# Changing a minibinder against a blue copper protein

The target is a blue (type 1) copper domain-containing protein from Alphaproteobacteria, possibly just one domain of it. The site is a patch of loops and short helical stretches, approached here by a two-helix, 64-residue minibinder.

Target sequence: MFLDRRTVTAMLVGLGFSGRAAWAQGKTVDVSMAQSPKMRFVPETVTVKAGDTVKWTNPHNISHTVTFDPSKAATAANAALPAGVEPFDSGAVEEEGTFSHTFTVKGTYKYVCAYHEAMGMVGTVIVT

Starting binder: SIERTKRILYRLLNRNAKRWHRLRMELKAKGPKGEARERGEREIARVAAIRGTIQEMLEALDRL

This is the structural model for those sequences.
Amino acid sequence: MFLDRRTVTAMLVGLGFSGRAAWAQGKTVDVSMAQSPKMRFVPETVTVKAGDTVKWTNPHNISHTVTFDPSKAATAANAALPAGVEPFDSGAVEEEGTFSHTFTVKGTYKYVCAYHEAMGMVGTVIVT
Amino acid sequence: SIERTKRILYRLLNRNAKRWHRLRMELKAKGPKGEARERGEREIARVAAIRGTIQEMLEALDRL
């Protein structure tokens, strides 16, 4: 019994394409911006794999930022990027606002809320 | 009520924190010198002191 060209082609494309797409998707990890008992990122430290996305959510009526830029930090050591990664910043994340970033370069990323850094609102993303 | 008072204090804290950040960025970007720089530094310090007071008030209310 001999399969025609169209039947063989459809079987190969479906099998290979489906398998590859399924394992390539990244995950989304959530971080909340809390104000009580203190201004903080929850969790303060997250570990993700390269290709994963972190989503910051602000459920409160106080503005926050997600600032991965040492030049905007009050203490430069509180914001740090792996070599070759350009600084980035969410800007103001208002009530019910979100900021998402997909991390592709492995390393340790440190960030601040530019408004509340002096109150200890800092965080870490570890990309493995 | 305690909750209404806390909402007012968080609103004030929000305005204060944005002003603190803006003043720091302006001082860093423009690089004023002499008396203008000293005035900017004094204003940043005043804004930070107000933040500390608001934070102490919020902490006290949390203990009630």

All structures were computed, and every statement about binding is a prediction from a modelled interface, not a measurement. Each variant was made from, and compared with, the best design so far, called the working design.

## W20V, H21T and K28Y

On the binder's first helix, Trp20 lay against target Ala74, Tyr115 and Ala118, His21 touched Ala114 and Tyr115, and Lys28 hydrogen-bonded to the Ser71 backbone. This variant was predicted to bind far worse, with no reliable placement on the target. Trading two rings for small, β-branched side chains may have uncovered Tyr115, though no change was isolated.

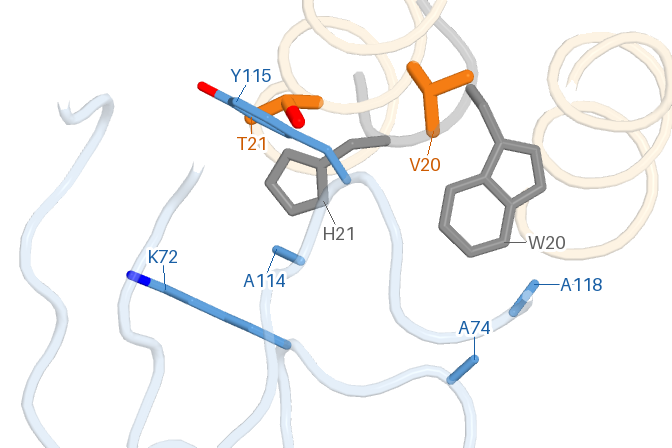
H21T and W20V near target Lys72, Ala74, Ala114, Tyr115 and Ala118, with old side chains gray, new ones orange and target residues blue. Each close-up shows one of several predicted models, with close polar atoms joined by dashes; the text counts only contacts that most of the models share.

## K18R, Q55S and D62L

Binder Lys18 hydrogen-bonded to target Ser63, formed a salt bridge with Glu94 and touched Tyr115. On the second helix, Gln55 met target Met119 and Asp62 grazed Ser36. The changes made the binder bind far worse in the prediction, and its position became uncertain. Arginine kept the positive charge, so that alone could not preserve this combination.

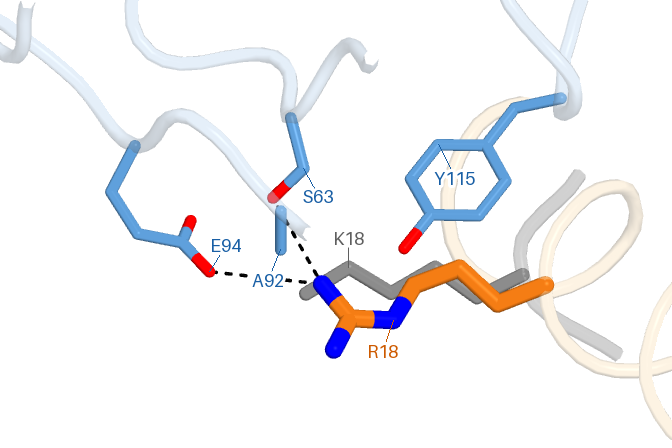
K18R near target Ser63, Ala92, Glu94 and Tyr115.

## A17P

Binder Ala17, in the first helix, sat against target Tyr115 and His116. With A17P in place, predicted binding was far weaker, and no dependable complex emerged. Proline lacks a backbone NH and can bend a helix, which this particular sequence may have accommodated poorly.

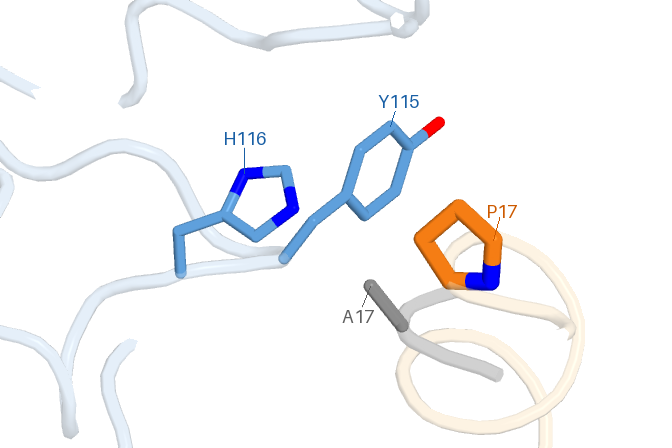
A17P beside target Tyr115 and His116.

## K18H

This changed only binder Lys18, the partner of target Ser63, Glu94 and Tyr115. Relative to the working design, it gave a far poorer predicted binder. His18 still hydrogen-bonded to Ser63 and lay against Ser63 and Tyr115, but the Glu94 salt bridge was gone. Histidine is shorter and mostly neutral, so lost reach and charge plausibly contributed.

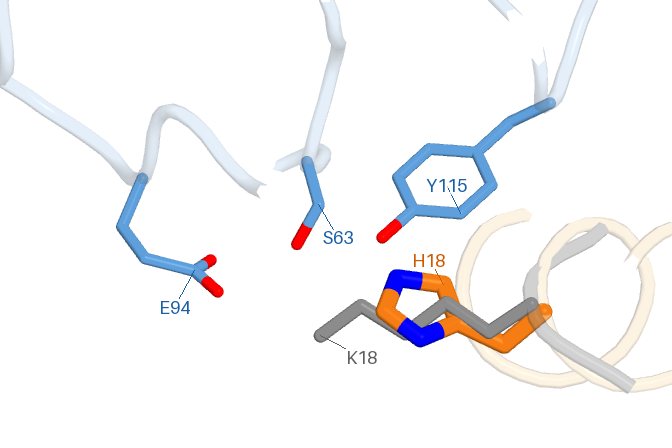
K18H with target Ser63, Glu94 and Tyr115.

## K28W

Binder Lys28 donated a hydrogen bond to the backbone of target Ser71. K28W produced far looser computed binding. Trp28 found no lasting contact, although binder Asn14 gained packing against target Ser63. A flexible amine probably suited this edge better than a bulky ring, but one hydrogen bond hardly explains so large a drop.

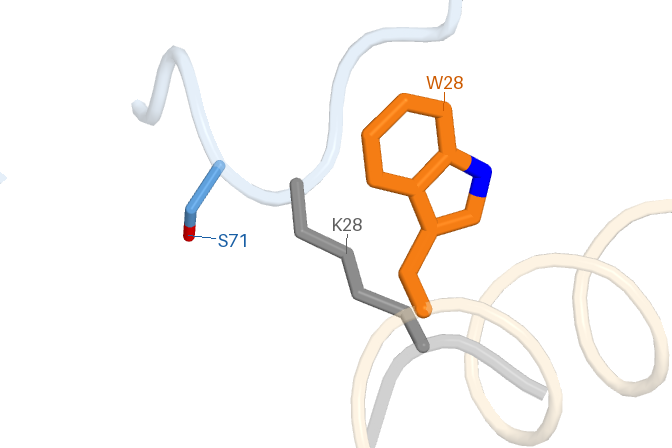
K28W near target Ser71.

## A17K, R24H and K28P

Binder Ala17 touched target Tyr115 and His116, Arg24 touched Ala74 and hydrogen-bonded to the Lys72 backbone, and Lys28 reached Ser71. The variant was expected to bind far worse and could not be placed with confidence. Crowding at position 17, lost reach at 24 and helix strain at 28 were all possible causes.

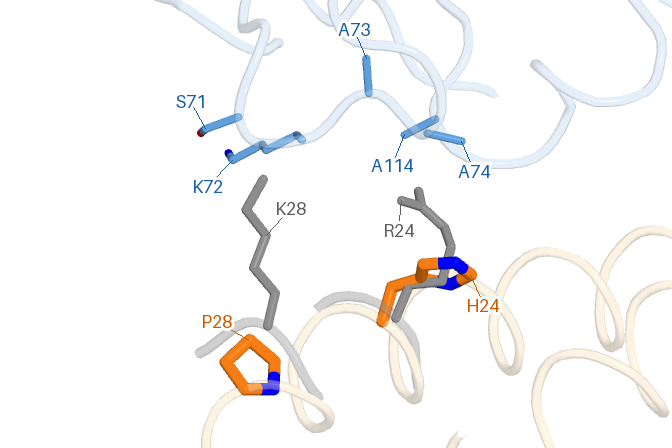
R24H and K28P, overlaid on the earlier pose, near target Ser71, Lys72, Ala74 and Ala114.

## Y10L, K18N and R51K

Binder Tyr10 rested on target Gln35 and Met39, Lys18 engaged Ser63, Glu94 and Tyr115, and Arg51 on the second helix touched Met119. The prediction was much worse binding, without a settled orientation. All three side chains became smaller, perhaps thinning the interface in several places at once.

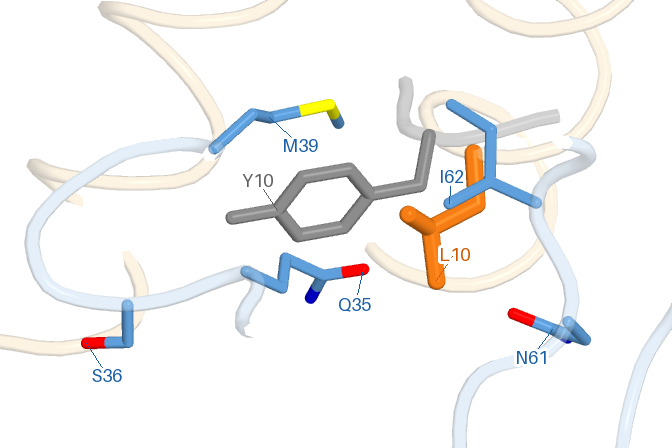
Y10L near target Gln35, Met39 and Ile62.

## H21F

Binder His21 lay against target Ala114 and Tyr115. With H21F in place, modelled binding was stronger, and this became the working design. Phe21 kept both contacts and added Lys72. A slightly larger, nonpolar ring probably fitted better among an alanine methyl, a tyrosine ring and the hydrocarbon stem of a lysine.

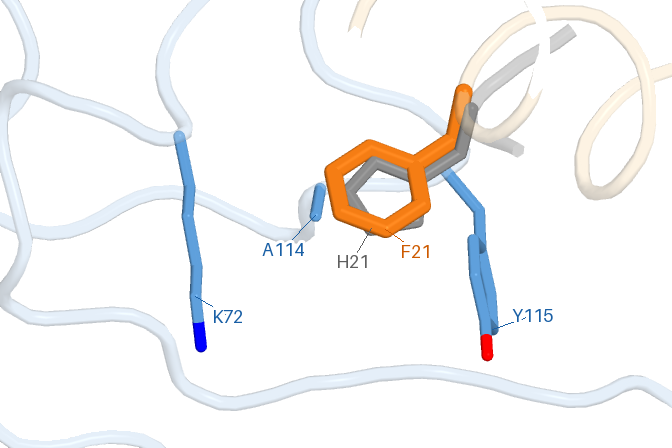
H21F with target Lys72, Ala114 and Tyr115.

## A17P with Phe21 in place

Binder Ala17 still touched target Tyr115 and His116. Relative to the new working design, A17P made a far poorer predicted binder, with no trustworthy pose. Phe21, one helical turn away, was evidently not enough to accommodate the proline.

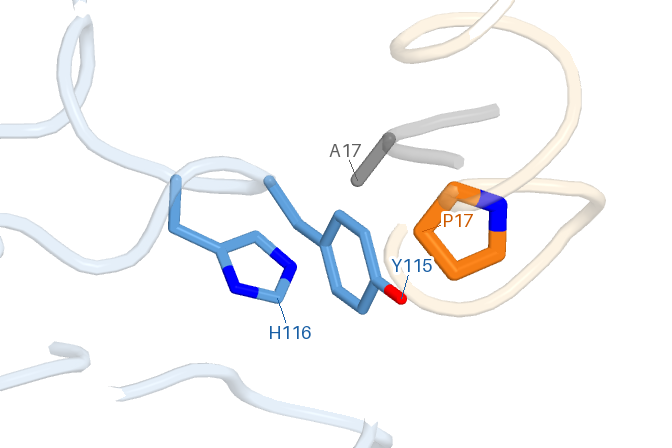
A17P next to target Tyr115 and His116.

## R24P

Binder Arg24 hydrogen-bonded to the backbone of target Lys72 and rested on Ala74. R24P produced much looser predicted binding and no convincing complex. Proline could not supply that hydrogen bond and may also have distorted the helix, two effects this variant could not separate.

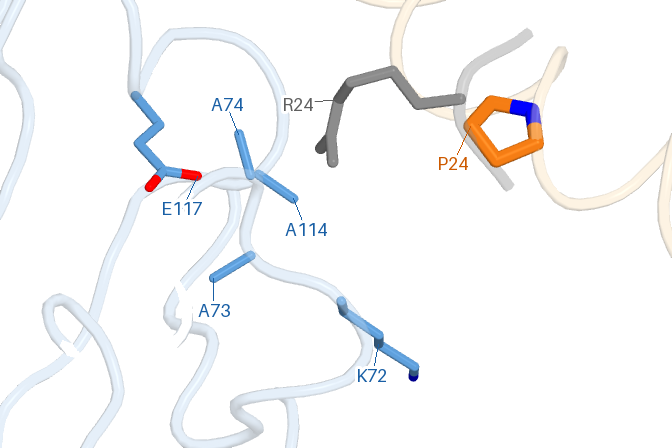
R24P near target Lys72, Ala74, Ala114 and Glu117.

## A17K and F21N

Binder Ala17 met target Tyr115 and His116, while Phe21 covered Lys72, Ala114 and Tyr115. This variant was computed to bind far worse, and its placement was unresolved. Putting a long charged chain and a small polar one against Tyr115 probably spoiled the nonpolar packing, though either might have dominated.

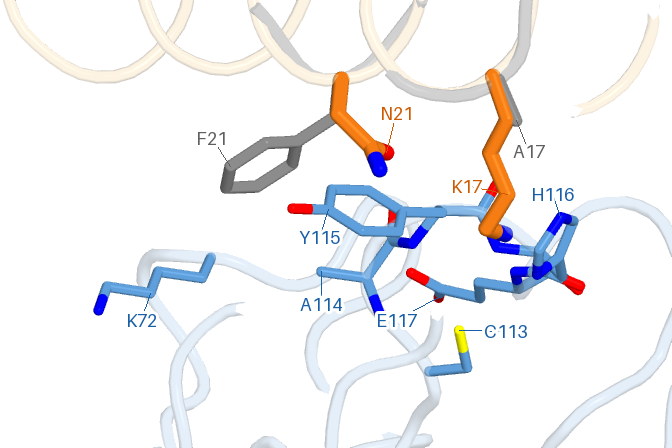
F21N and A17K, overlaid on the earlier pose, near target Lys72, Ala114, Tyr115 and His116.

## K18Y, F21Y and R24D

Binder Lys18 and Phe21 both touched target Tyr115, with Lys18 also reaching Ser63 and Glu94, while Arg24 bonded to the Lys72 backbone. Together, the changes made predicted binding far worse and left no reliable pose. Aspartate cannot donate to a backbone carbonyl as arginine does, which may have mattered, but neither tyrosine was tested alone.

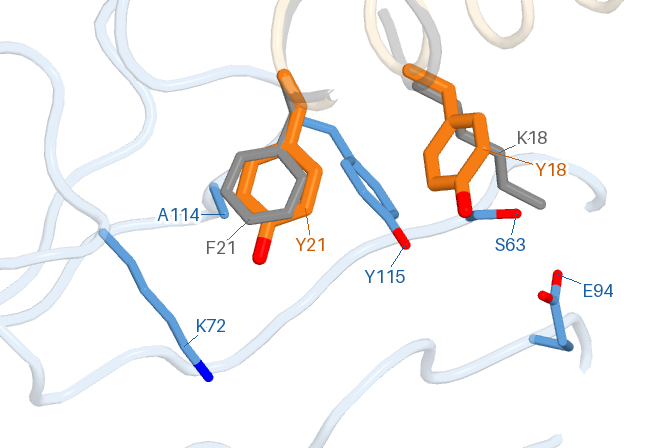
F21Y and K18Y, overlaid on the earlier pose, near target Ser63, Lys72, Glu94 and Tyr115.

## K18N and K28N

Binder Lys18 contacted target Ser63, Glu94 and Tyr115, and Lys28 touched and hydrogen-bonded to Ser71. With both replaced, expected binding was far weaker and the docking uncertain. Asparagine can hydrogen-bond, but may have been too short to reach these partners.

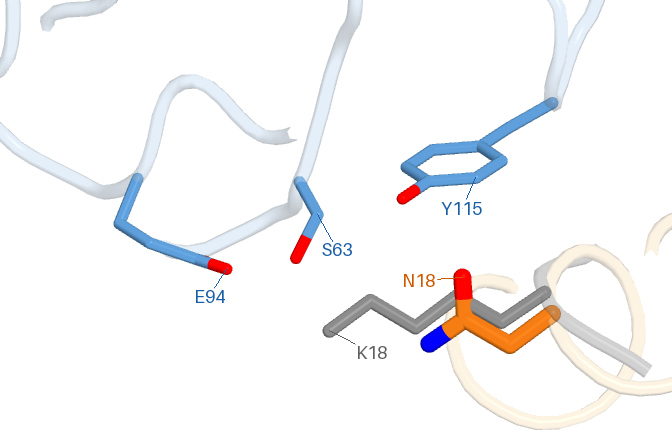
K18N, overlaid on the earlier pose, near target Ser63, Glu94 and Tyr115.

## K18F and M25R

Binder Lys18 had its polar links to target Ser63 and Glu94, and Met25 lay along target Lys72. The pair made a much poorer predicted binder that found no clear seat. Phenylalanine offered no side-chain hydrogen bond, and arginine brought positive charge toward Lys72; either could have hurt.

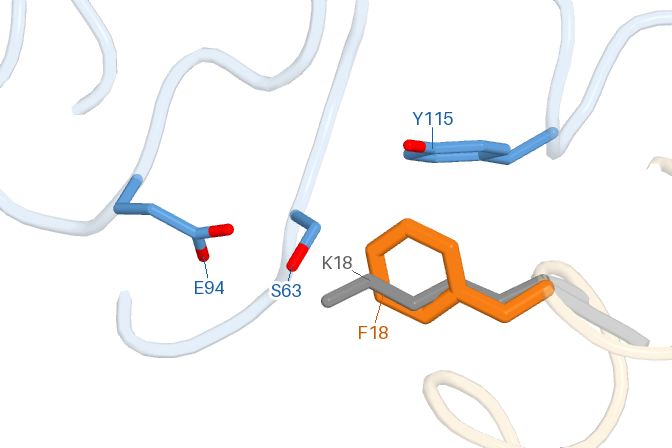
K18F, overlaid on the earlier pose, near target Ser63, Glu94 and Tyr115.

## A17P, A49N and R51M

Binder Ala17 touched target Tyr115 and His116. On the second helix, Ala49 had no regular target contact and Arg51 lay against Met119. The combination produced tighter predicted binding and became the working design.

Pro17 kept alanine's partners, Met51 stayed on Met119, and Asn49 remained out of contact. Elsewhere, binder Leu13 gained packing on target Met39 and a backbone hydrogen bond to His116, and Trp20 picked up Glu117. Lys18 lost its salt bridge to Glu94, so that bridge was dispensable here.

Methionine plausibly suited Met119 better than a charged arginine, and Pro17 may have freed the Leu13 carbonyl, its usual helical partner, to accept a bond from His116. Since A17P alone had twice fared badly, its effect apparently depended on one or both companions. No single change could be credited.

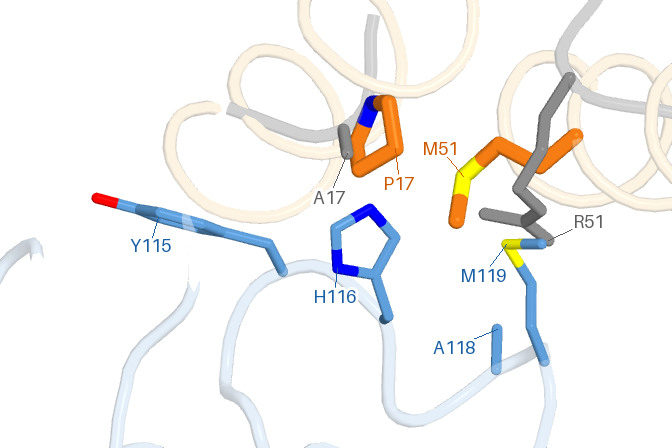
A17P and R51M with target Tyr115, His116, Ala118 and Met119.

## M51E and Q55E

Binder Met51 and Gln55 both lay against target Met119; Gln55 also touched Lys38 and hydrogen-bonded to the Pro37 backbone. The variant was predicted to bind far worse, with no dependable pose. Two carboxylates probably suited the nonpolar Met119 poorly despite the nearby lysine, and glutamate lacks glutamine's donor group.

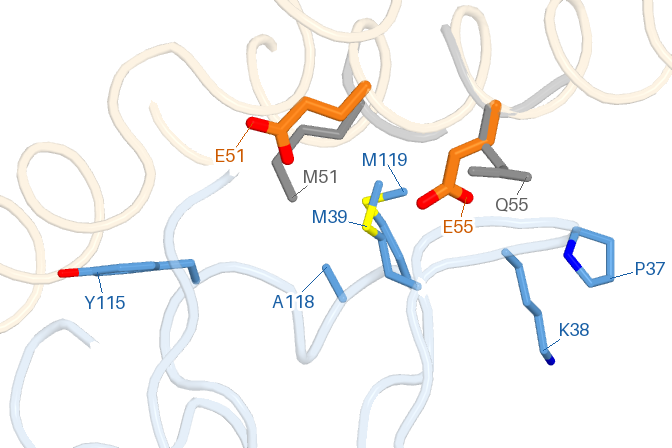
Q55E and M51E, overlaid on the earlier pose, near target Pro37, Lys38 and Met119.

## Y10L, L13Y and K28L

Binder Tyr10 rested on target Gln35 and Met39, Leu13 touched Met39 and Met119 while its backbone bonded to His116, and Lys28 now only brushed Ser71. These changes made computed binding much worse and the placement unreliable. Tyrosine may have crowded the two methionines while Leu10 covered less surface, but the effects were not separated.

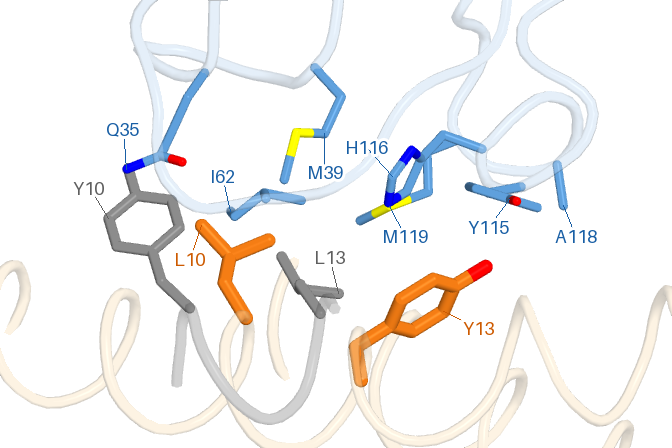
L13Y and Y10L near target Gln35, Met39, His116 and Met119.

## R15Y and P32E

Neither binder Arg15, in the first helix, nor Pro32, in the loop, had a persistent target contact. With both changes in place, predicted binding was stronger, and they were kept. Neither new residue made a steady contact either, so the contacts did not explain the gain. An effect on the binder's own shape was possible.

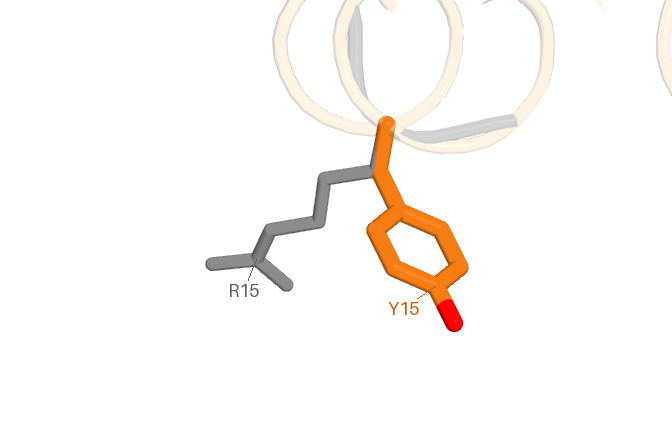
R15Y, with no target residue close enough to be drawn.

## The resulting design

The best design overall carried R15Y, A17P, H21F, P32E, A49N and R51M. It was predicted to bind far better than the start, with a confidently modelled interface.

Final binder: SIERTKRILYRLLNYNPKRWFRLRMELKAKGEKGEARERGEREIARVANIMGTIQEMLEALDRL

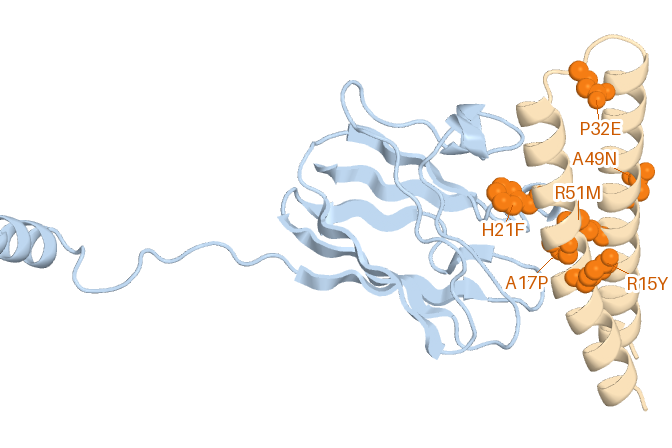
The whole final complex, with the target pale blue, the binder pale orange and side chains that differ from the start as orange spheres.

## What this target wants from a binder

The predictions favor nonpolar packing around target Tyr115: a compact residue at binder position 17, tryptophan at 20 and phenylalanine at 21, the only isolated improvement. Target Met39 and Met119 were covered by binder Tyr10, Leu13 and Met51, and Lys72 by Met25, although those positions were only changed in combinations.

Around that core, the models favor hydrogen-bonding side chains: binder Asn14 (never varied) and Lys18 toward target Ser63, Arg24 toward the Lys72 and Ala114 backbones, and Gln55 toward the Pro37 backbone. Every variant replacing Lys18, Arg24 or Lys28 fared far worse, even though the Glu94 salt bridge and Ser71 contact eventually faded.

The predictions argue against small or charged replacements around Tyr115, acids facing Met119, and proline at 24. Proline at 17 was favored only together with A49N and R51M, so it should not be borrowed alone.